# Designing a minibinder for a ribonuclease P protein

The target is the protein component of ribonuclease P from Myxococcota, part of the enzyme that trims precursor tRNAs.

Target sequence: MIEAPAIGSRQVRGGQRFARAFRLRRRADFLRVQGQGNRQHVRHFLVFIVRNPTSANLSAPRLGVTVTRKVGVAVVRNRIKRWVREAFRRCRTLVPPGIDMVWVAKRNAAETDYATIAKDMQRVCTQLQAPRGAHA

The site spans a β-sheet face, an exposed strand edge and neighboring helices and loops rich in arginine and lysine. The 82-residue binder lays two helices across the sheet and a short strand along its edge.

Starting binder: PPPLSPRSRRAFYELIEEAYRQLREWKREVERAAAAGGASAELLALLEELDEIDEAFQEMLRNLESGAEGADADFYFDDFAQ

Structure prediction before any mutation:
Amino acid sequence: MIEAPAIGSRQVRGGQRFARAFRLRRRADFLRVQGQGNRQHVRHFLVFIVRNPTSANLSAPRLGVTVTRKVGVAVVRNRIKRWVREAFRRCRTLVPPGIDMVWVAKRNAAETDYATIAKDMQRVCTQLQAPRGAHA
Amino acid sequence: PPPLSPRSRRAFYELIEEAYRQLREWKREVERAAAAGGASAELLALLEELDEIDEAFQEMLRNLESGAEGADADFYFDDFAQ
């Protein structure tokens, strides 16, 4: 029996291995569709990462925020935009040069608060760093 | 807040245009996954969200192209250049 295990479990014949490999592939596809890398799906926003070579210079990271009228009245929308901007300002040193972000409020964004935005922003920005090899 | 400079407005337009291209690509990926028999409630809800955001992007791009000043009220652009 040739064992190409997942971790440490007994293997059965190719039929079972085939079914397991199929599940793993479907999981990877599912995660990719849910948004990874340049496209993030956080609690109240869609986040688009734009790697910008346009100026060919080392521009500081830029932020676009959009909150449509479906989210709420102007006071609510302006507050959300301010929270995203403030959270970005606190995290922007984590964002490599030449990378911009667009944060697009989902319909449920009226439910958000600064703490949630700040946590999600920090997570997104941290993922943009060279997370492993650079500084472990 | 003051209106965006022409340089900043152009930069913002380019940023939104690229984000829209990524949105369209994401929608196609979700549609393909759903059609392949993997349609879950999560995938369908995501597709609905992407469709709504697509409409928002189209409106933003139209307003930026026409020079409509009211469009800036619904979003924020911060250019920390250099």

Every structure and outcome here is a computational prediction, untested by experiment. Each variant is compared with the parent sequence, the best design so far. Mutations are always in the binder.

## Glu42Asp + Glu55Arg + Phe57Glu

In the second helix, Glu42 has no steady partner, Glu55 forms a salt bridge with target Lys70, and Phe57 rests on target Phe48 and Val104. The variant is predicted to bind far more weakly. None of the new residues holds a contact, the binder shifts, and backbone hydrogen bonds along the strand edge disappear. A charge facing hydrophobic residues and a reversed charge near lysine are both plausible causes.

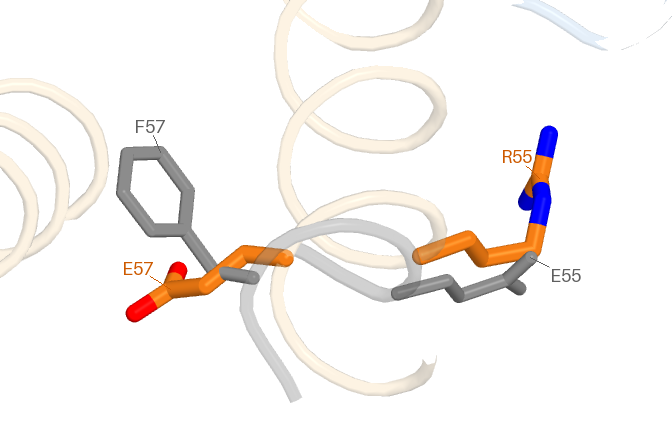
Phe57Glu and Glu55Arg, with the old binder laid onto the new pose; close-ups show old side chains in gray, new ones in orange and target residues in blue, though none is near enough here. In every panel, a dashed line is a polar contact in that particular model; the text follows the consensus of the predictions, so the two can differ.

## Glu29Trp + Tyr76Trp

Glu29, in the first helix, pairs with target Arg39. Tyr76, in the strand, lies against target Leu63, Val65, Lys81 and Arg85. Predicted binding is reduced. Trp29 only grazes Arg39, and Trp76 keeps just the backbone bond to Val65, so the larger rings apparently replace neither the salt bridge nor the packing.

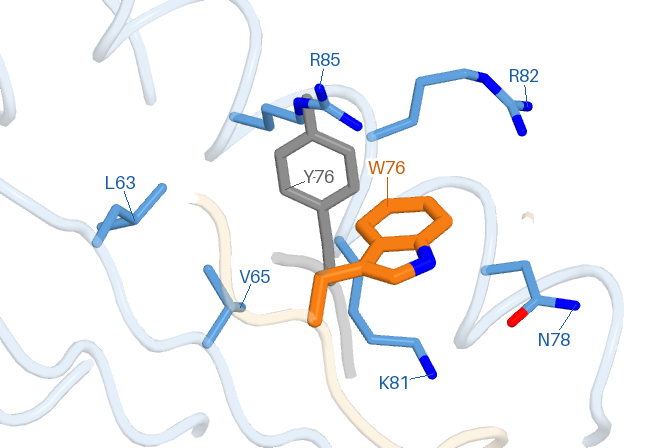
Tyr76Trp with target Leu63, Val65, Lys81 and Arg85.

## Ala11Leu + Ala45Gln + Asp78Tyr

Ala11 brushes target Arg62, Ala45 has no stable contact, and Asp78 bonds backbone to backbone with target Leu63. Predicted binding is essentially unchanged. The new residues behave like the old, which makes sense at position 78 because a backbone bond needs no particular side chain.

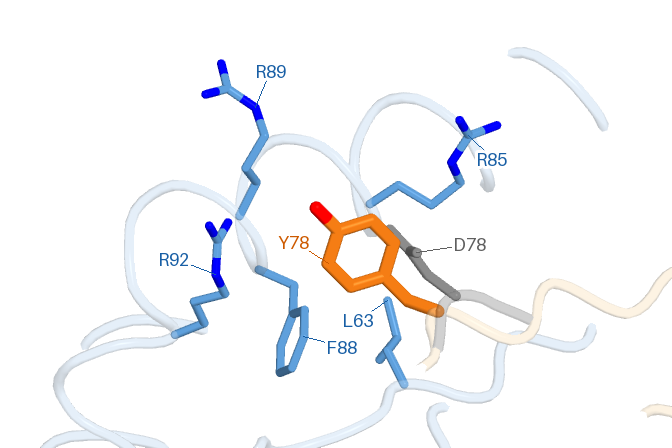
Asp78Tyr with target Leu63, Arg85, Phe88, Arg89 and Arg92.

## Glu42Asp + Glu52Gln + Phe75His

Glu42 has no lasting contact, Glu52 makes a salt bridge with target Arg107, and Phe75 touches target Thr66. This variant performs about as well as the parent sequence in silico. Asp42 and His75 make only glancing contacts. Gln52 hydrogen-bonds to Arg107, suggesting that a neutral polar group can substitute for the charge.

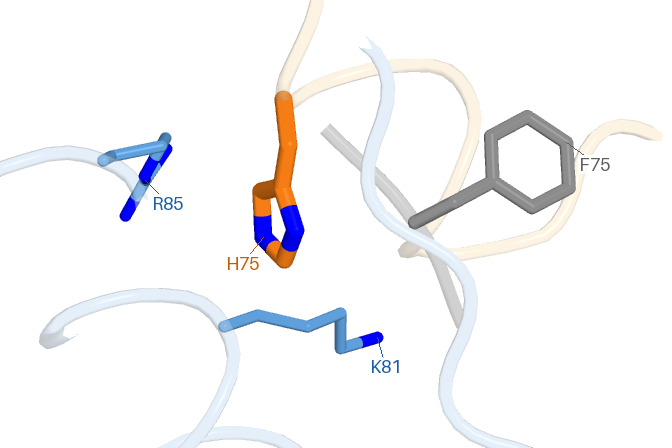
Phe75His near target Lys81 and Arg85, with the old binder laid onto the new pose.

## Ala19Phe + Glu59Tyr

Ala19 sits against target Phe48 and Val102, while Glu59 has no steady partner. The result is a much poorer predicted binder, with no reliable placement on the target. New contacts therefore cannot be read, but a phenyl ring may be too large for the space alanine fills.

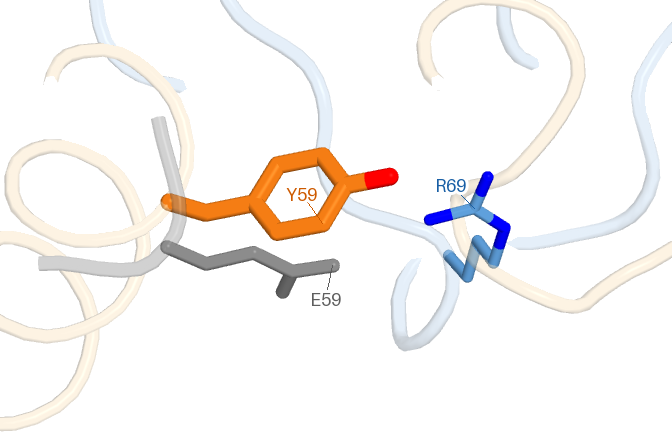
Glu59Tyr near target Arg69, with the variant laid onto the earlier pose.

## Glu49Lys + Phe57Tyr

Glu49 hydrogen-bonds to target His41 and pairs with target Lys106; Phe57 covers target Phe48 and Val104. The variant is predicted to bind far worse, and its position is uncertain. Lysine could repel Lys106, and the tyrosine hydroxyl could be buried without a partner.

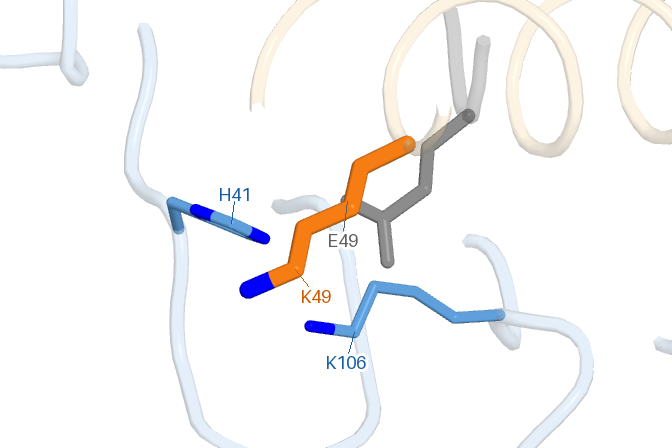
Glu49Lys near target His41 and Lys106, with the variant laid onto the earlier pose.

## Leu15Trp + Leu46Gln + Glu59Gln

Leu15 contacts target Val50, Asp100 and Val102, binder Leu46 meets target Val33, and Glu59 holds no contact. Predicted binding is sharply reduced. Trp15 leaves Val102 and reaches target residues 62 to 64, while Gln46 moves to target Phe30. The binder shifts and loses polar contacts at Trp26 and Glu49, perhaps because the bulky ring displaces the helices.

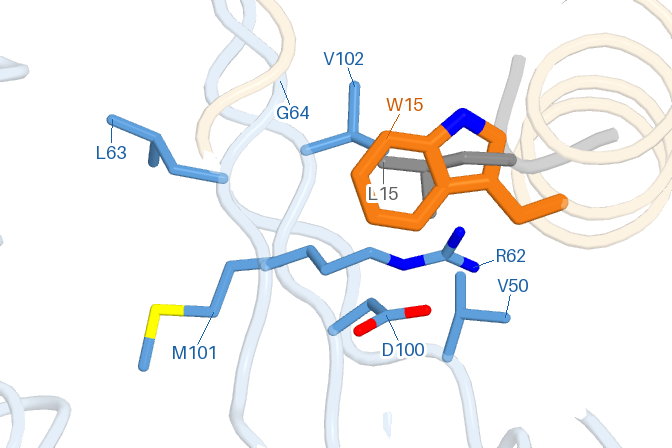
Leu15Trp with target Val50, Arg62, Asp100 and Val102.

## Leu23Ala + Gly37Arg + Asp78Phe

Leu23 leans on target Phe48, Gly37 has no steady contact, and Asp78 bonds to the backbone of target Leu63. This variant is predicted to bind more tightly and becomes the parent sequence.

The pose shifts, with Ala23 still touching Phe48. Arg37 forms a salt bridge with target Asp29, although it also nears the like charge of target Arg32. Phe78 bonds to the backbone of target Pro61 and nestles against target Phe88, Arg89 and Arg92. Aromatic rings suit both phenylalanine and the flat ends of arginines, but any of the three mutations could contribute.

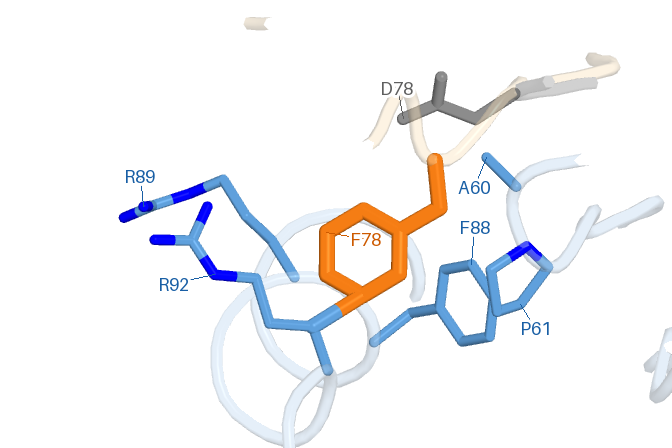
Asp78Phe with target Pro61, Phe88, Arg89 and Arg92, with the old binder laid onto the new pose.

## Gln22Leu + Tyr76Glu

Gln22 touches target Arg39 and hydrogen-bonds to the backbone of target Ile49. Tyr76 now pairs with the backbone of target Leu63 and contacts target Val65 and Arg85. Predicted binding is improved, and both mutations are carried forward.

Leu22 lies against target Asn38 and Phe48, while Glu76 pairs with the Val65 backbone and touches target Lys81. In the shifted pose, Phe78 takes over the contacts with Leu63, Val65 and Arg85. More hydrophobic cover for Phe48 and an acid near basic residues may both help.

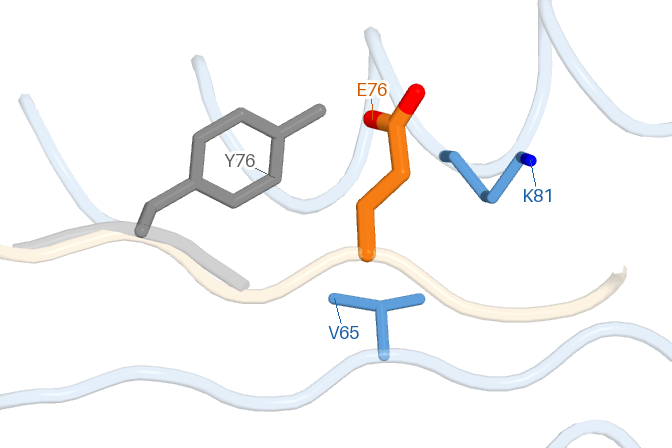
Tyr76Glu with target Val65 and Lys81, with the old binder laid onto the new pose.

## Phe12Tyr + Ala23Phe

In the first helix, Phe12 rests against target Arg62 and Ala23 against target Phe48. The variant underperforms in silico. Both new rings keep those partners, but the binder moves, and its Trp26 loses Phe48 and a hydrogen bond to the target Val33 backbone. Crowding at position 23 is a plausible cause.

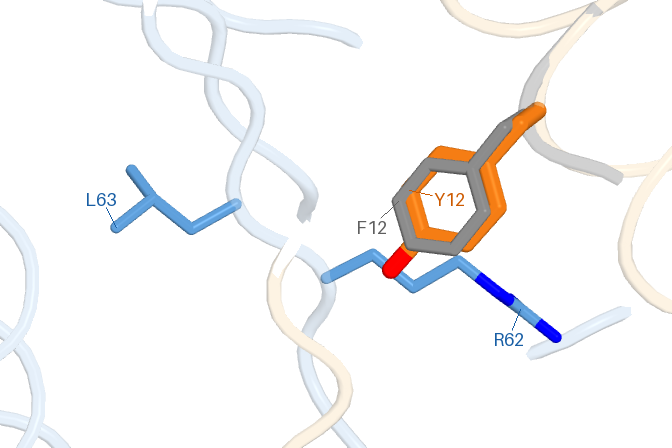
Phe12Tyr with target Arg62 and Leu63.

## Phe12Leu + Ala19Val

Phe12 contacts target Arg62, and Ala19 faces target Phe48 and Val102. This pair is predicted to bind more weakly. Leu12 loses the arginine. Val19 keeps its partners, but binder Ile16 and Phe57 lose contacts with the same patch, as though even valine props the helices away.

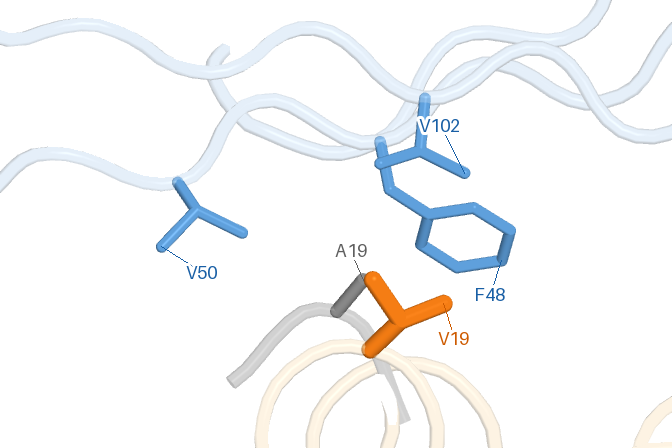
Ala19Val with target Phe48, Val50 and Val102.

## Ala33Val + Glu49Phe + Phe77His

Binder Ala33 grazes target Val33, Glu49 lies against target Lys106, and Phe77 skims target Leu63 and Gly64. Predicted binding is greatly reduced, and no trustworthy complex emerges. Removing an acid beside lysine may matter, but there are no contacts to confirm it.

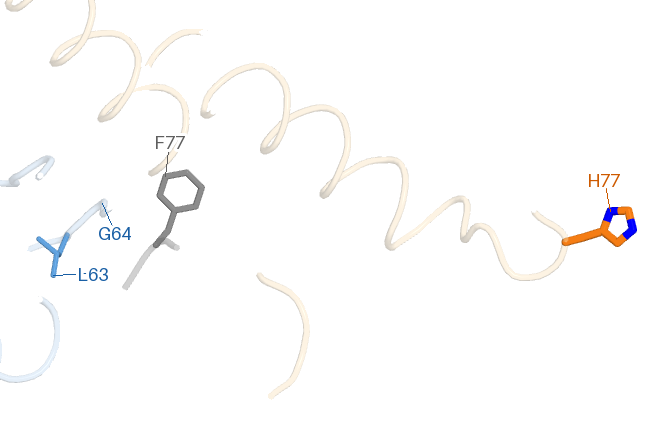
Phe77His near target Leu63 and Gly64, with the variant laid onto the earlier pose.

## Glu18Phe + Leu50Ile + Phe78Tyr

Glu18 touches target Val50, Leu50 touches target Leu46, and Phe78 lies on target Leu63, Val65 and Arg85. The variant is a far poorer predicted binder. Phe18 and Tyr78 retain the old contacts, but Ile50 loses its partner, and binder Trp26 slips off target Phe48 as the pose shifts. Isoleucine's branching may fit this helix position poorly.

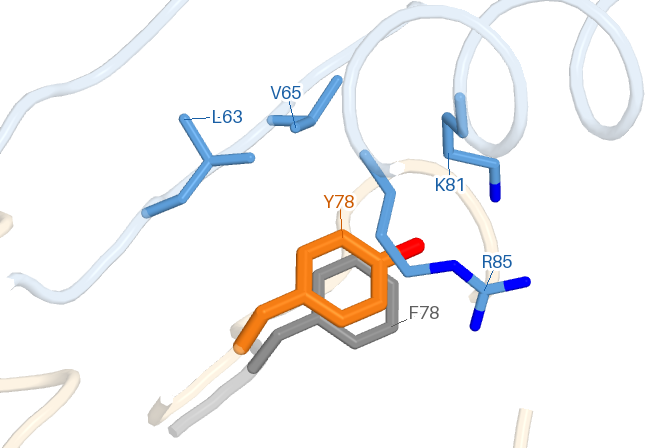
Phe78Tyr with target Leu63, Val65, Lys81 and Arg85.

## Glu18His + Ala19Trp + Ala81Leu

Glu18 meets target Val50, Ala19 meets target Phe48 and Val102, and Ala81, near the C-terminus, brushes target Ser59 and Ala60. The variant is predicted to bind much worse. His18 has no stable partner, and Leu81 touches Ser59. Trp19 leaves Val102 for target Asn38 and Val50 as the binder moves, again suggesting little room at position 19.

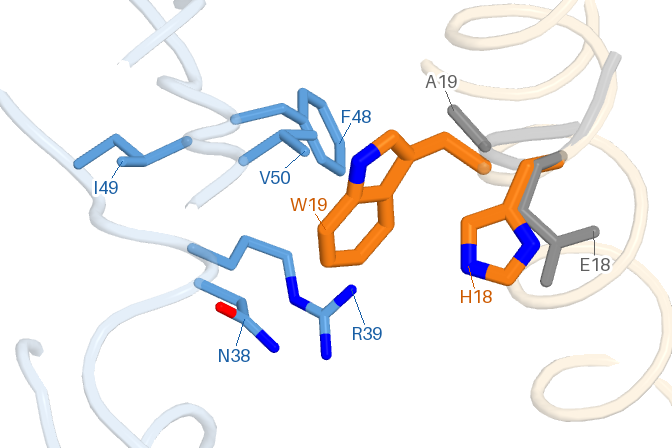
Ala19Trp and Glu18His with target Asn38, Phe48 and Val50, with the old binder laid onto the new pose.

## Glu29Leu + Asp74Asn

Glu29 forms a salt bridge with target Arg39, and Asp74, in the loop before the strand, forms others with target Arg69 and Arg77. Predicted binding is reduced. Asn74 keeps a backbone bond to target Val67 and adds one to Thr66, but the salt bridges at both positions vanish, the likeliest cost on this basic surface.

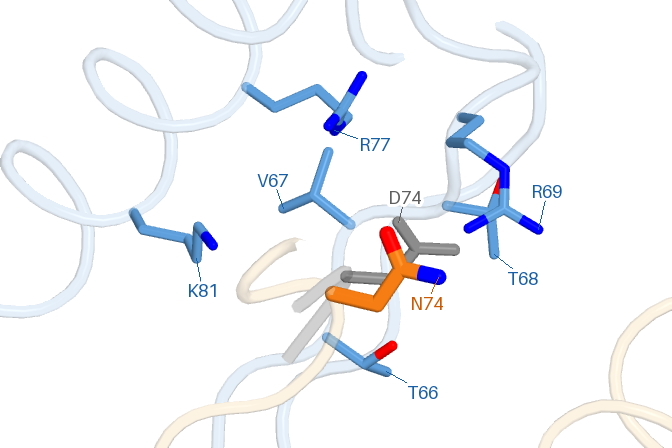
Asp74Asn with target Thr66, Val67, Arg69 and Arg77.

## Glu18Pro + Phe57Lys + Phe77Thr

Glu18 contacts target Val50, Phe57 covers target Phe48 and Val104, and Phe77 lightly touches target Leu63 and Gly64. This variant underperforms badly in silico. Thr77 remains marginal, while Pro18 and Lys57 hold no contacts. Proline probably disturbs the helix and lysine is ill suited to the hydrophobic patch; new salt bridges elsewhere do not compensate.

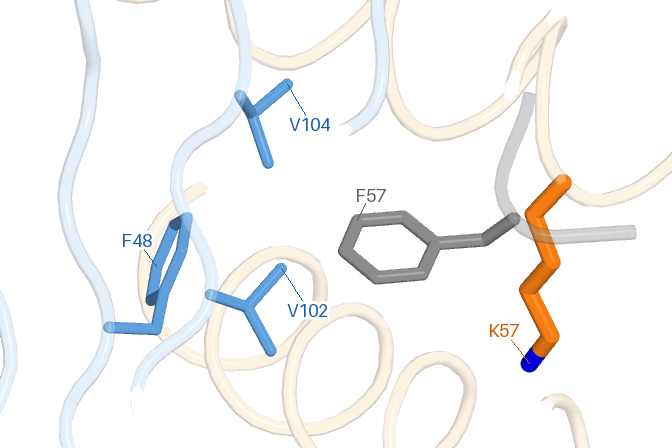
Phe57Lys with target Phe48, Val102 and Val104.

## Ala23Leu + Phe78Tyr

Ala23 touches target Phe48, and Phe78 contacts target Leu63, Val65 and Arg85. The variant is predicted to bind far more weakly. Both replacements keep their partners, so their own contacts do not explain the drop. Binder Ile53 loses Phe48, however, which would fit crowding by Leu23.

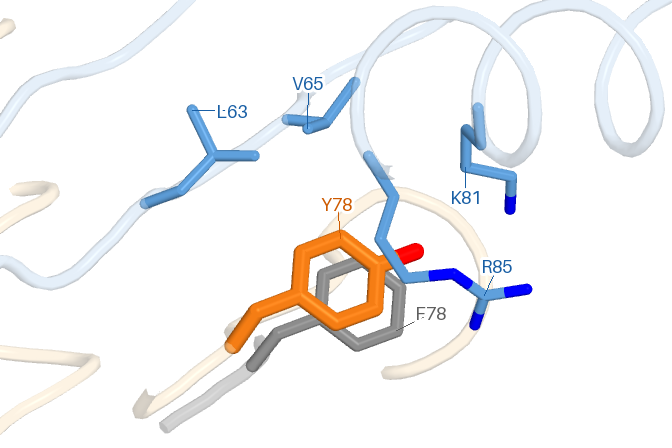
Phe78Tyr with target Leu63, Val65, Lys81 and Arg85.

## Leu22Ala + Glu29Asn + Glu49Ser

Leu22 lies against target Asn38 and Phe48, Glu29 pairs with target Arg39, and Glu49 touches target Lys106. The result is a poorer predicted binder. Ala22 and Ser49 still reach Phe48 and Lys106 respectively, but Asn29 turns to target Arg32. The lost salt bridge and smaller side chains may each contribute.

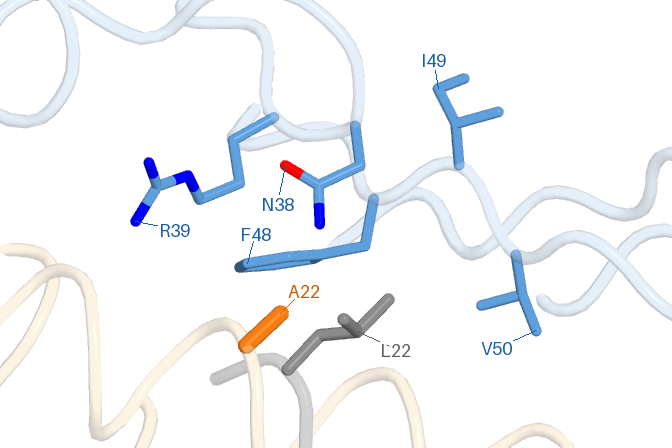
Leu22Ala with target Asn38, Arg39, Phe48, Ile49 and Val50.

## What this target wants from a binder

The best design carries Gln22Leu + Leu23Ala + Gly37Arg + Tyr76Glu + Asp78Phe. It is predicted to bind better than the starting binder, with a confidently modelled interface.

Final sequence: PPPLSPRSRRAFYELIEEAYRLAREWKREVERAAAARGASAELLALLEELDEIDEAFQEMLRNLESGAEGADADFEFFDFAQ

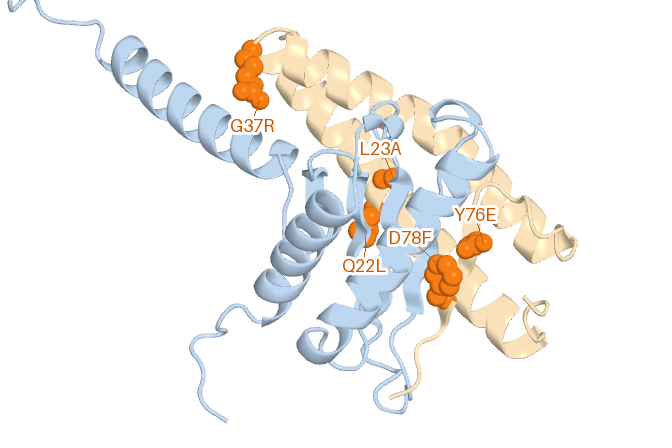
The final complex, with the target in pale blue, the binder in pale orange and side chains that differ from the start as orange spheres.

Since mutations came in groups, preferences at single positions are inferences. The predictions favor close hydrophobic cover of target Phe48, Val50, Val102 and Val104, supplied by binder Leu15, Leu22, Ile53 and Phe57, with small alanines at 19 and 23. Binder Trp26 lies alongside, touching Phe48 and hydrogen-bonding to the target Val33 backbone.

At the strand edge, they favor backbone pairing of binder residues 74, 76, 78 and 80 with target Val67, Val65, Leu63 and Pro61. Glutamate suits position 76 in the final pose, and phenylalanines at 78 and 80 cover the neighboring surface. Around the rim, they favor acids facing basic target residues: Glu29 at Arg39, Glu49 at Lys106, and Asp74 at Arg69 and Arg77. Binder position 52 appears to tolerate glutamine.

The changes to avoid are added bulk at binder positions 15, 19 and 23, charge or a hydroxyl at 57, tyrosine in place of Phe78, proline within the first helix, and loss of the acids at 29, 49 and 74.